Designing a nanobody against a MYM-type domain

The target is a MYM-type domain-containing protein from a Poribacteria bacterium, and the sequence used here may be just one domain of it.

Target sequence: MAQWEPISDALYATQIHHCDLCGKMLVRRLWRVEYDGKSLKFCDERCEATWFDYWLPRYGKAHGFTSDED

The binder is a 124-residue nanobody, a single antibody domain that makes its contacts through loops called CDRs.

Starting binder sequence: QVQLVESGGGSVQAGGSLRLSCAASGSTIDDYIMAWFRQAPGKGREGVAVILKKISFYDAVKGRFTISQDNAKNTLYLQMNSLKPEDTAMYYCAATSDISLFFRLWQTDYYDYWGQGTQVTVSS

Backbone model:
């Protein structure tokens, strides 16, 4: 399941969100994706697609992600 | 080892356009993550756009700037449209050969090679 999720600015907390693909600080909202028992955060659908289609197949195993492909 | 030289900076009125170039030598830029950073007076150096092969990433300038590269000319470009006074800064070309750490794309210390910069000044 993937969905837009607002980042509350009503809290004074210093909770900082970064895109799990490119590392950009996420300010107003984030694209949340559940995968492999993990809750991932992205800038948008483009960063999600790049993560699944490019980054994960090439580098995911070295970073602790289980590939759905064998 | 790659050497980077920026050009194409200058003065332009708000709403105008500029195209920055970064000529590379010593290595083929297709093997690098290439980026444009900028630094306004009194501020830290901030990321503008990043490209690896045909995959591009943008910070706060989405829709106004386009990063591209021409592998035949070994040159990185930044097309800058609808310029605003806030875009006034020294613009730097940067490169890293460590293409696996996408979560570091906006961190200046990730990039090993830097140009000398080209000044862009946007007046009202």
């Amino acid at each position: 399941m993937a969905q837009w999720e607002p980042i509350s600015d009503a809290l004074y907390a210093t909770q900082i969100h970064h895109c799990d693909l490119c590392g950009k600080m996420l300010v107003r909202r984030l694209w949340r994706v559940e995968y492999d028992g993990k809750s991932l955060k992205f800038c948008d659908e483009r960063c999600e697609a790049t993560w699944f289609d490019y980054w994960l197949p090439r580098y995911g195993k070295a970073h602790g992600f289980t590939s759905d492909e064998d | 080892q790659v050497q980077l030289v920026e050009s194409g900076g200058g003065s332009v009125q708000a709403g105008g356009s500029l195209r920055l170039s970064c000529a590379a030598s010593g290595s083929t830029i297709d093997d690098y993550i290439m980026a444009w950073f900028r630094q306004a007076p009194g501020k830290g150096r901030e990321g503008v756009a990043v490209i690896l092969k045909k995959i591009s990433f943008y910070d706060a300038v989405k829709g106004r700037f386009t990063i591209s590269q021409d592998n035949a000319k070994n040159t990185l470009y930044l097309q800058m449209n609808s310029l605003k006074p806030e875009d006034t800064a020294m613009y730097y070309c940067a490169a890293t050969s460590d293409i696996s750490l996408f979560f570091r794309l906006w961190q200046t210390d990730y990039y090993d090679y830097w140009g000398q910069g080209t000044q862009v000044t946007v007046s009202s």

The site on the target combines a loop, running from His18 to Lys24, with a helical surface that includes Arg46, Thr50, Tyr54, Trp55, Tyr59 and His63. Residues are numbered sequentially along each chain, without an antibody numbering scheme. All structures and binding effects described here are computed predictions, not measurements.

Each variant carries one or two replacements in the binder and is compared with the template, the best design up to that point. The starting binder is the first template.

Problem 1. With Phe102Trp in CDR3, is the binder predicted to become less sticky toward the target? Solution. No, it is predicted to become stickier. Phe102 rests against the target's Leu21, Tyr54 and Trp55. Tryptophan keeps these partners and also reaches the target's Tyr59, although the binder's Leu52 loses contact with Tyr54. The broader ring probably covers more of this hydrophobic, largely aromatic patch. This variant becomes the template.

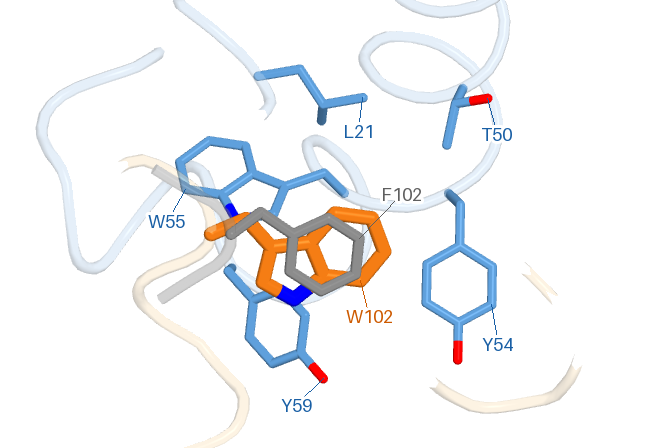
Phe102Trp beside Leu21, Tyr54, Trp55 and Tyr59, with the old side chain in gray, the new one in orange and target residues in blue. In every panel, a dashed line is a polar contact in that particular model; the text goes by what most predictions agree on, which may be fewer bonds.

Problem 2. Would Ile55Leu in CDR2 with Trp106Tyr in CDR3 help or hurt the predicted interaction? Solution. They would hurt it greatly. Ile55 lies against the target's Thr50 and Tyr54, whereas leucine, which branches farther from the backbone, keeps only Tyr54. At position 106, the smaller ring stays on the target's Lys24 but trades Gly23 for Cys22. The binder's Asp59 also meets Lys24. A poorer fit at either replaced position could explain the loss, and the template stays.

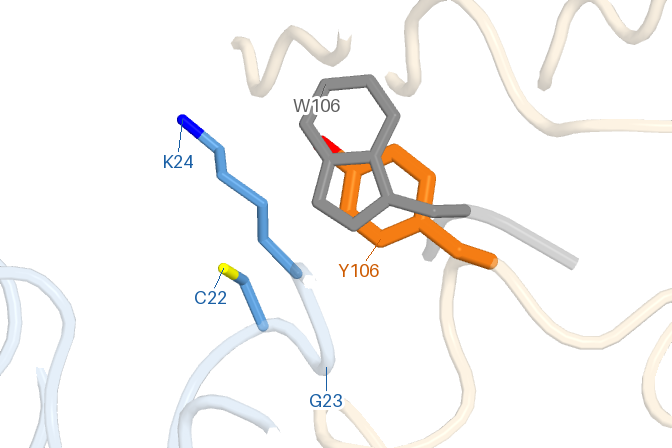
Trp106Tyr with the target's Cys22, Gly23 and Lys24.

Problem 3. If Phe57Val in CDR2 were the only difference from the template, would predicted binding remain the same? Solution. No, it would fall sharply. Phe57 sits against Leu21 and Cys22 in the target's loop, while the much shorter valine only grazes Cys22. A new salt bridge between the binder's Asp59 and the target's Lys24 does not compensate, which suggests that covering this nonpolar spot matters more. Phenylalanine is retained.

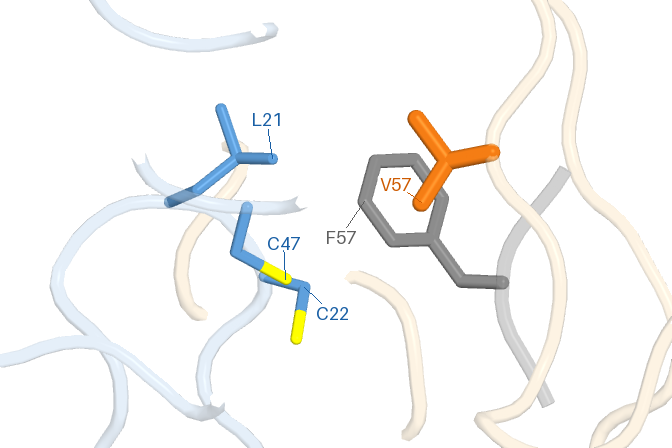
Phe57Val near the target's Leu21, Cys22 and Cys47.

Problem 4. With Ile55Leu and Tyr58Phe, both in CDR2, does the modelled binder become less sticky? Solution. Yes, it is predicted to be less sticky. Leucine again loses the target's Thr50 while keeping Tyr54. The backbone of Tyr58 forms a hydrogen bond to the target's Lys24, but Phe58 only brushes that residue, and the binder's Asp59 makes a salt bridge to it instead. The recurring loss of Thr50 casts suspicion on leucine, although this pair cannot separate the two effects. Neither replacement is kept.

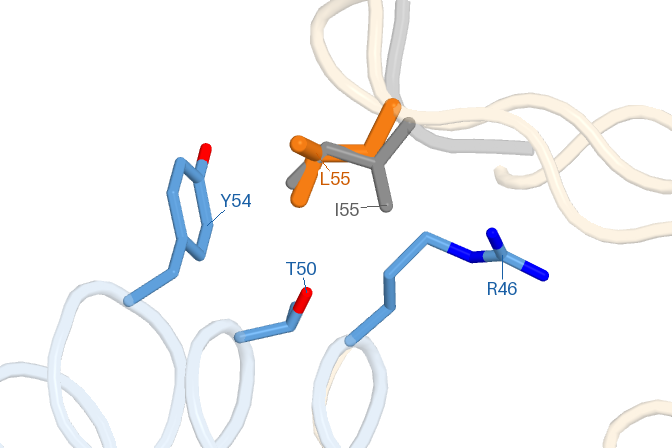
Ile55Leu with the target's Arg46, Thr50 and Tyr54.

Problem 5. Would Leu101Asn in CDR3 be expected to help or hurt the interaction? Solution. It would help, according to the prediction. Leu101 simply leans on the target's His63, whereas asparagine forms a hydrogen bond with it. The binder's neighboring Ser100 also gains a hydrogen bond to His63, and its Ile99 settles against the target's Tyr59. A small polar side chain seems to suit the histidine and may let this stretch of CDR3 sit closer. This variant becomes the template.

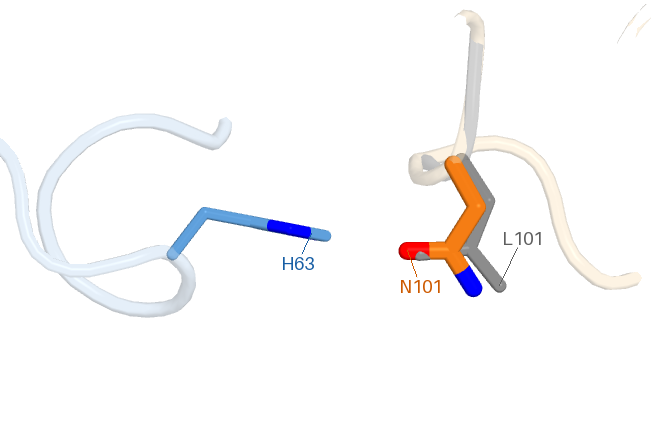
Leu101Asn beside the target's His63.

Problem 6. If Ile55Ala and Phe57Leu in CDR2 were the only differences from the template, would computed binding remain the same? Solution. No, it would decrease a great deal. Alanine gives up the target's Thr50 and Tyr54 and finds no lasting partner. Leucine at 57 loses the target's Leu21 and hardly reaches Cys22. The binder picks up scattered contacts through Lys54, Phe103 and Trp106, but its Asn101 loses the hydrogen bond to His63. Both replacements remove hydrophobic bulk, so both may contribute. The template stays.

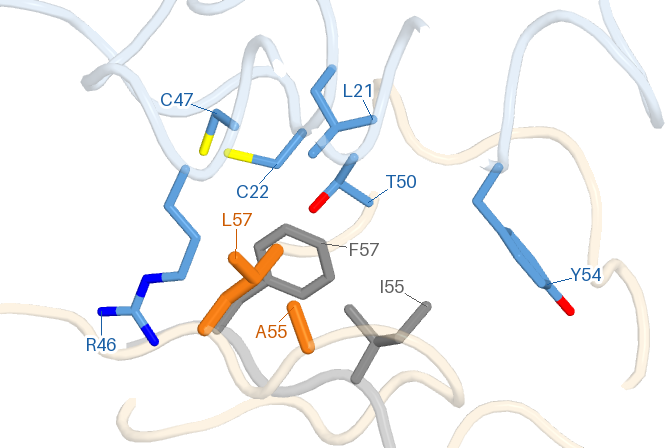
Phe57Leu and Ile55Ala near the target's Leu21, Cys22, Thr50 and Tyr54.

Problem 7. With Ile99Thr and Trp102Gln in CDR3, is the binder expected to become less sticky? Solution. Yes, it is predicted to be far less sticky. In the template, Ile99 touches the target's Tyr59, and Trp102 spans Leu21, Tyr54, Trp55 and Tyr59. The variant has no reliably predicted position on the target, so its contacts cannot be described. Losing the large ring is a plausible cause, but threonine may contribute too. Both replacements are dropped.

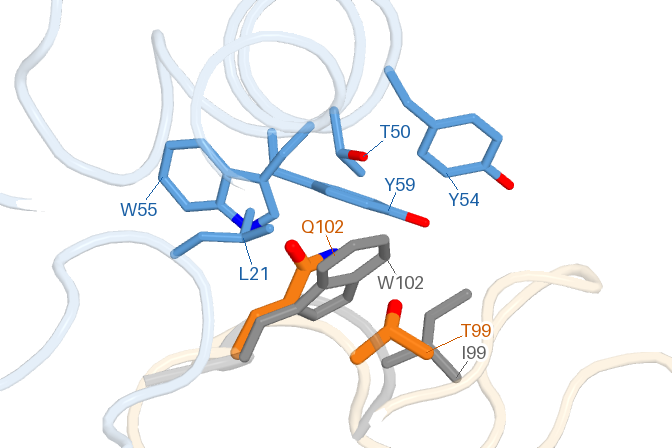
Trp102Gln and Ile99Thr laid onto the template's pose, near the target's Leu21, Tyr54, Trp55 and Tyr59.

Problem 8. Would Phe103Gln in CDR3 help or hurt the modelled interaction? Solution. Neither, really. In the template, Phe103 holds the target's Leu21 through a hydrogen bond between their backbones. Gln103 instead bonds to the backbone of the target's Asp20, with small contact shifts at the binder's Ser100 and Trp106. One polar link to the loop appears to substitute for another, and the ring seems dispensable. With nothing gained, the template keeps Phe103.

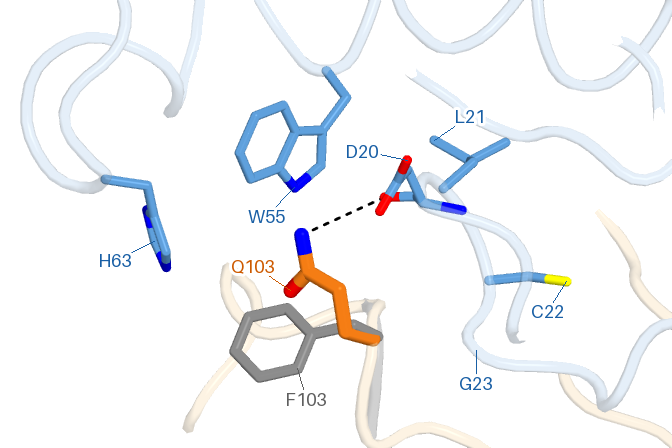
Phe103Gln beside the target's Asp20, Leu21, Cys22 and Gly23.

Problem 9. If Trp102Leu in CDR3 were the only change, would predicted binding remain the same? Solution. No, it would drop steeply. Without the tryptophan that covers the target's Leu21, Tyr54, Trp55 and Tyr59, no dependable binding arrangement emerges. Leucine is hydrophobic, so that property alone appears insufficient. The patch probably needs a broad, flat ring, as both phenylalanine and tryptophan provide. Trp102 stays.

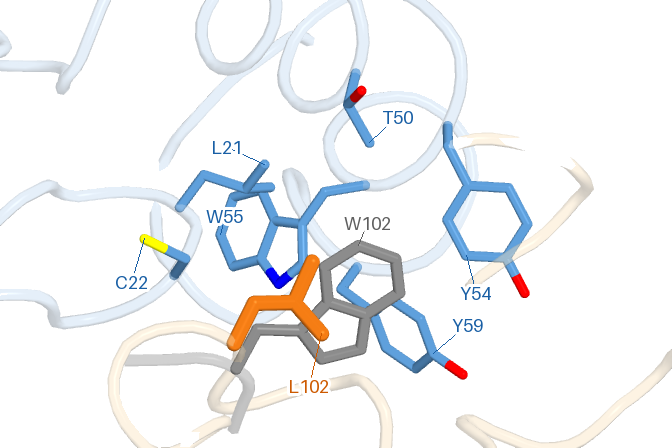
Trp102Leu with the target's Leu21, Tyr54, Trp55 and Tyr59.

Problem 10. With Leu52Phe and Ser56Asp in CDR2, does the binder become less sticky in the prediction? Solution. No, it is predicted to become stickier. Asp56 keeps the backbone hydrogen bond that serine makes to the target's Arg46 and adds a salt bridge to it. Leu52 has no persistent partner, and phenylalanine only skims the target's Tyr54 and Tyr59. Elsewhere, the binder's Phe103 gains the target's His18 and Gly23, while its Ile99 leaves Tyr59 and its Asn101 loses the hydrogen bond to His63. The charge pairing is an appealing explanation, but neither replacement is tested alone. Both enter the template.

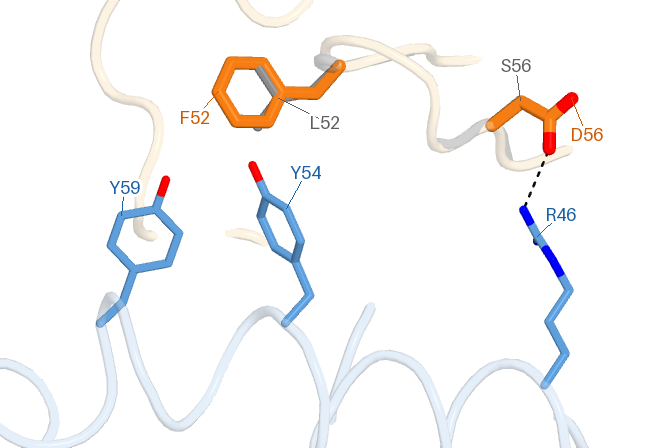
Ser56Asp and Leu52Phe with the target's Arg46, Tyr54 and Tyr59.

Problem 11. Would Tyr58Phe in CDR2, on its own, help or hurt the computed interaction? Solution. It would make little difference. The hydrogen bond to the target's Lys24 comes from the binder's backbone, and here it survives removal of the tyrosine hydroxyl. This points toward Ile55Leu as the costly part of variant 4, though the template has changed since then. Tyr58 is retained.

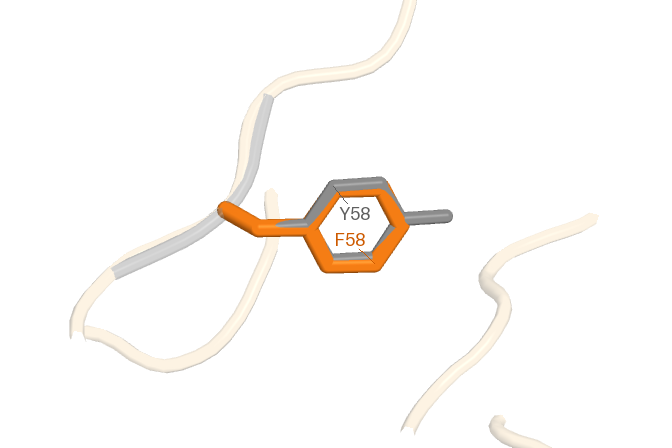
Tyr58Phe, with no target residue close enough to be drawn.

Problem 12. If Asp59Gln in CDR2 and Phe103Gln in CDR3 were the only differences from the template, would predicted binding remain the same? Solution. Yes, it would remain about the same. Gln59 lies against the target's Lys24 just as aspartate does. Gln103 loses the contact with the target's His18 and the backbone bond to Leu21, making only light contact from Asp20 to Gly23. The binder's Ile99 and Trp106 gain the target's Tyr59 and Gly23, respectively, which may offset this. The template is unchanged.

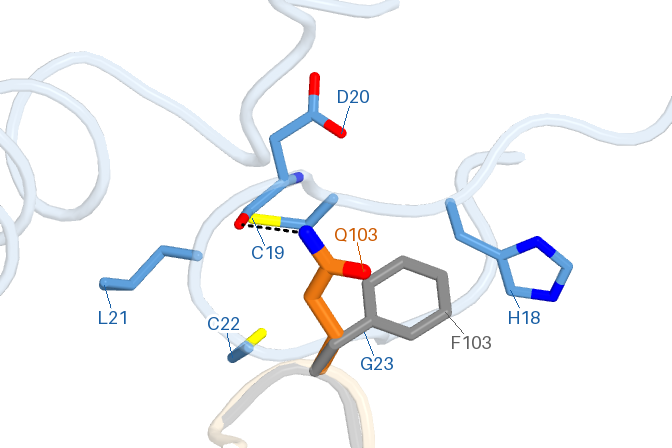
Phe103Gln along the target's loop from His18 to Gly23.

Problem 13. With Phe103Gln alone in CDR3 of the current template, is the binder predicted to become less sticky? Solution. No, it is predicted to be about equally sticky. Glutamine gives up the ring's contacts with the target's His18 and Gly23, but keeps the backbone bond to Leu21 and adds a hydrogen bond to the backbone of Asp20. The binder's Ile99 also regains the target's Tyr59. Polar bonding and ring contact seem roughly interchangeable at 103, and phenylalanine stays.

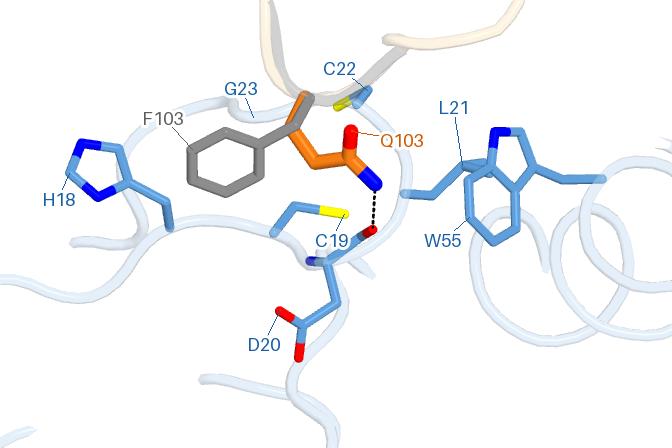
Phe103Gln near the target's His18, Asp20, Leu21 and Gly23.

Problem 14. Would Phe57Tyr in CDR2 be expected to help or hurt the interaction? Solution. It would hurt badly in the prediction. Phe57 covers the target's Leu21 and Cys22, yet adding just a hydroxyl leaves the binder without a trustworthy modelled placement. The hydroxyl may be too bulky or too polar for the space. Given the loss with valine as well, this spot appears to need a close, nonpolar fit. The template keeps Phe57.

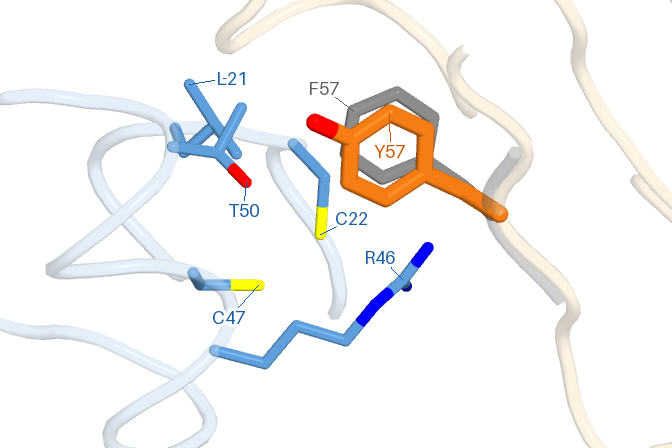
Phe57Tyr with the target's Leu21, Cys22, Arg46, Cys47 and Thr50.

Problem 15. If Trp102Met in CDR3 were the only change, would modelled binding remain the same? Solution. No, it would be much weaker. As with leucine, it becomes uncertain where the binder sits. Methionine is long and flexible, but presumably cannot reproduce the flat face that tryptophan presents to the target's Leu21, Tyr54, Trp55 and Tyr59. The replacement is dropped.

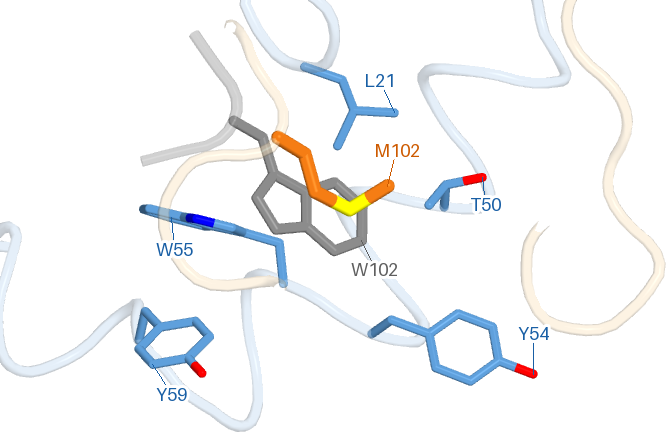
Trp102Met beside the target's Leu21, Tyr54, Trp55 and Tyr59.

Problem 16. With Asp59Gln alone in CDR2, does the binder become less sticky in the model? Solution. No, predicted stickiness is about equal. Both side chains rest against the target's Lys24, and the template's aspartate forms no salt bridge there. That probably explains why removing the charge costs so little. The template stays.

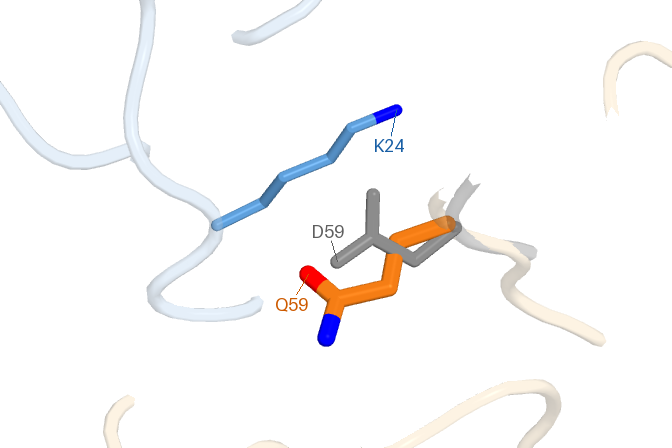
Asp59Gln beside the target's Lys24.

The best design overall is variant 10, which carries Leu52Phe, Ser56Asp, Leu101Asn and Phe102Trp. It is predicted to bind far better than the starting binder, and its interface is modelled with confidence.

Final binder sequence: QVQLVESGGGSVQAGGSLRLSCAASGSTIDDYIMAWFRQAPGKGREGVAVIFKKIDFYDAVKGRFTISQDNAKNTLYLQMNSLKPEDTAMYYCAATSDISNWFRLWQTDYYDYWGQGTQVTVSS

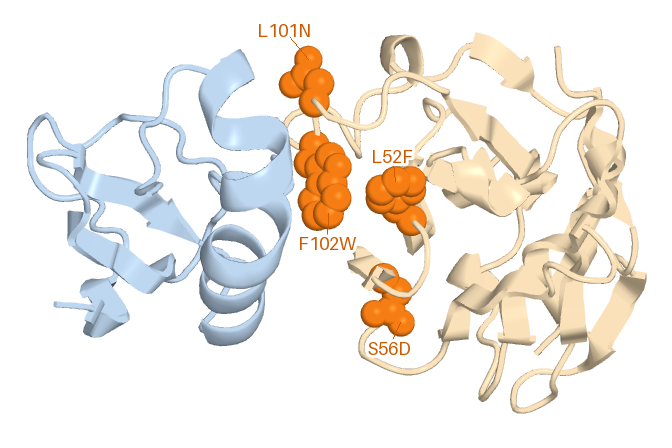
The final complex, with the target in pale blue, the binder in pale orange and side chains that differ from the start as orange spheres.

The predictions favor a binder that grips both the target's loop and its helical surface with well-fitted hydrophobic side chains. Binder position 102 needs a large aromatic ring, preferably tryptophan, across the target's Leu21, Tyr54, Trp55 and Tyr59. Position 57 needs phenylalanine against the target's Leu21 and Cys22. Isoleucine at 55, against the target's Thr50 and Tyr54, and tryptophan at 106, against Cys22 and Lys24, are worth keeping, though that evidence comes only from paired replacements.

Around this core, the predictions favor asparagine at binder position 101 near the target's His63, and aspartate at 56 facing the target's Arg46, a gain seen only together with Phe52. There is more freedom elsewhere in the binder: 58 accepts phenylalanine, and 59 and 103 accept glutamine. The changes to avoid are nonaromatic side chains at 102, smaller side chains or an added hydroxyl at 57, and probably any shrinking or reshaping of the isoleucine at 55.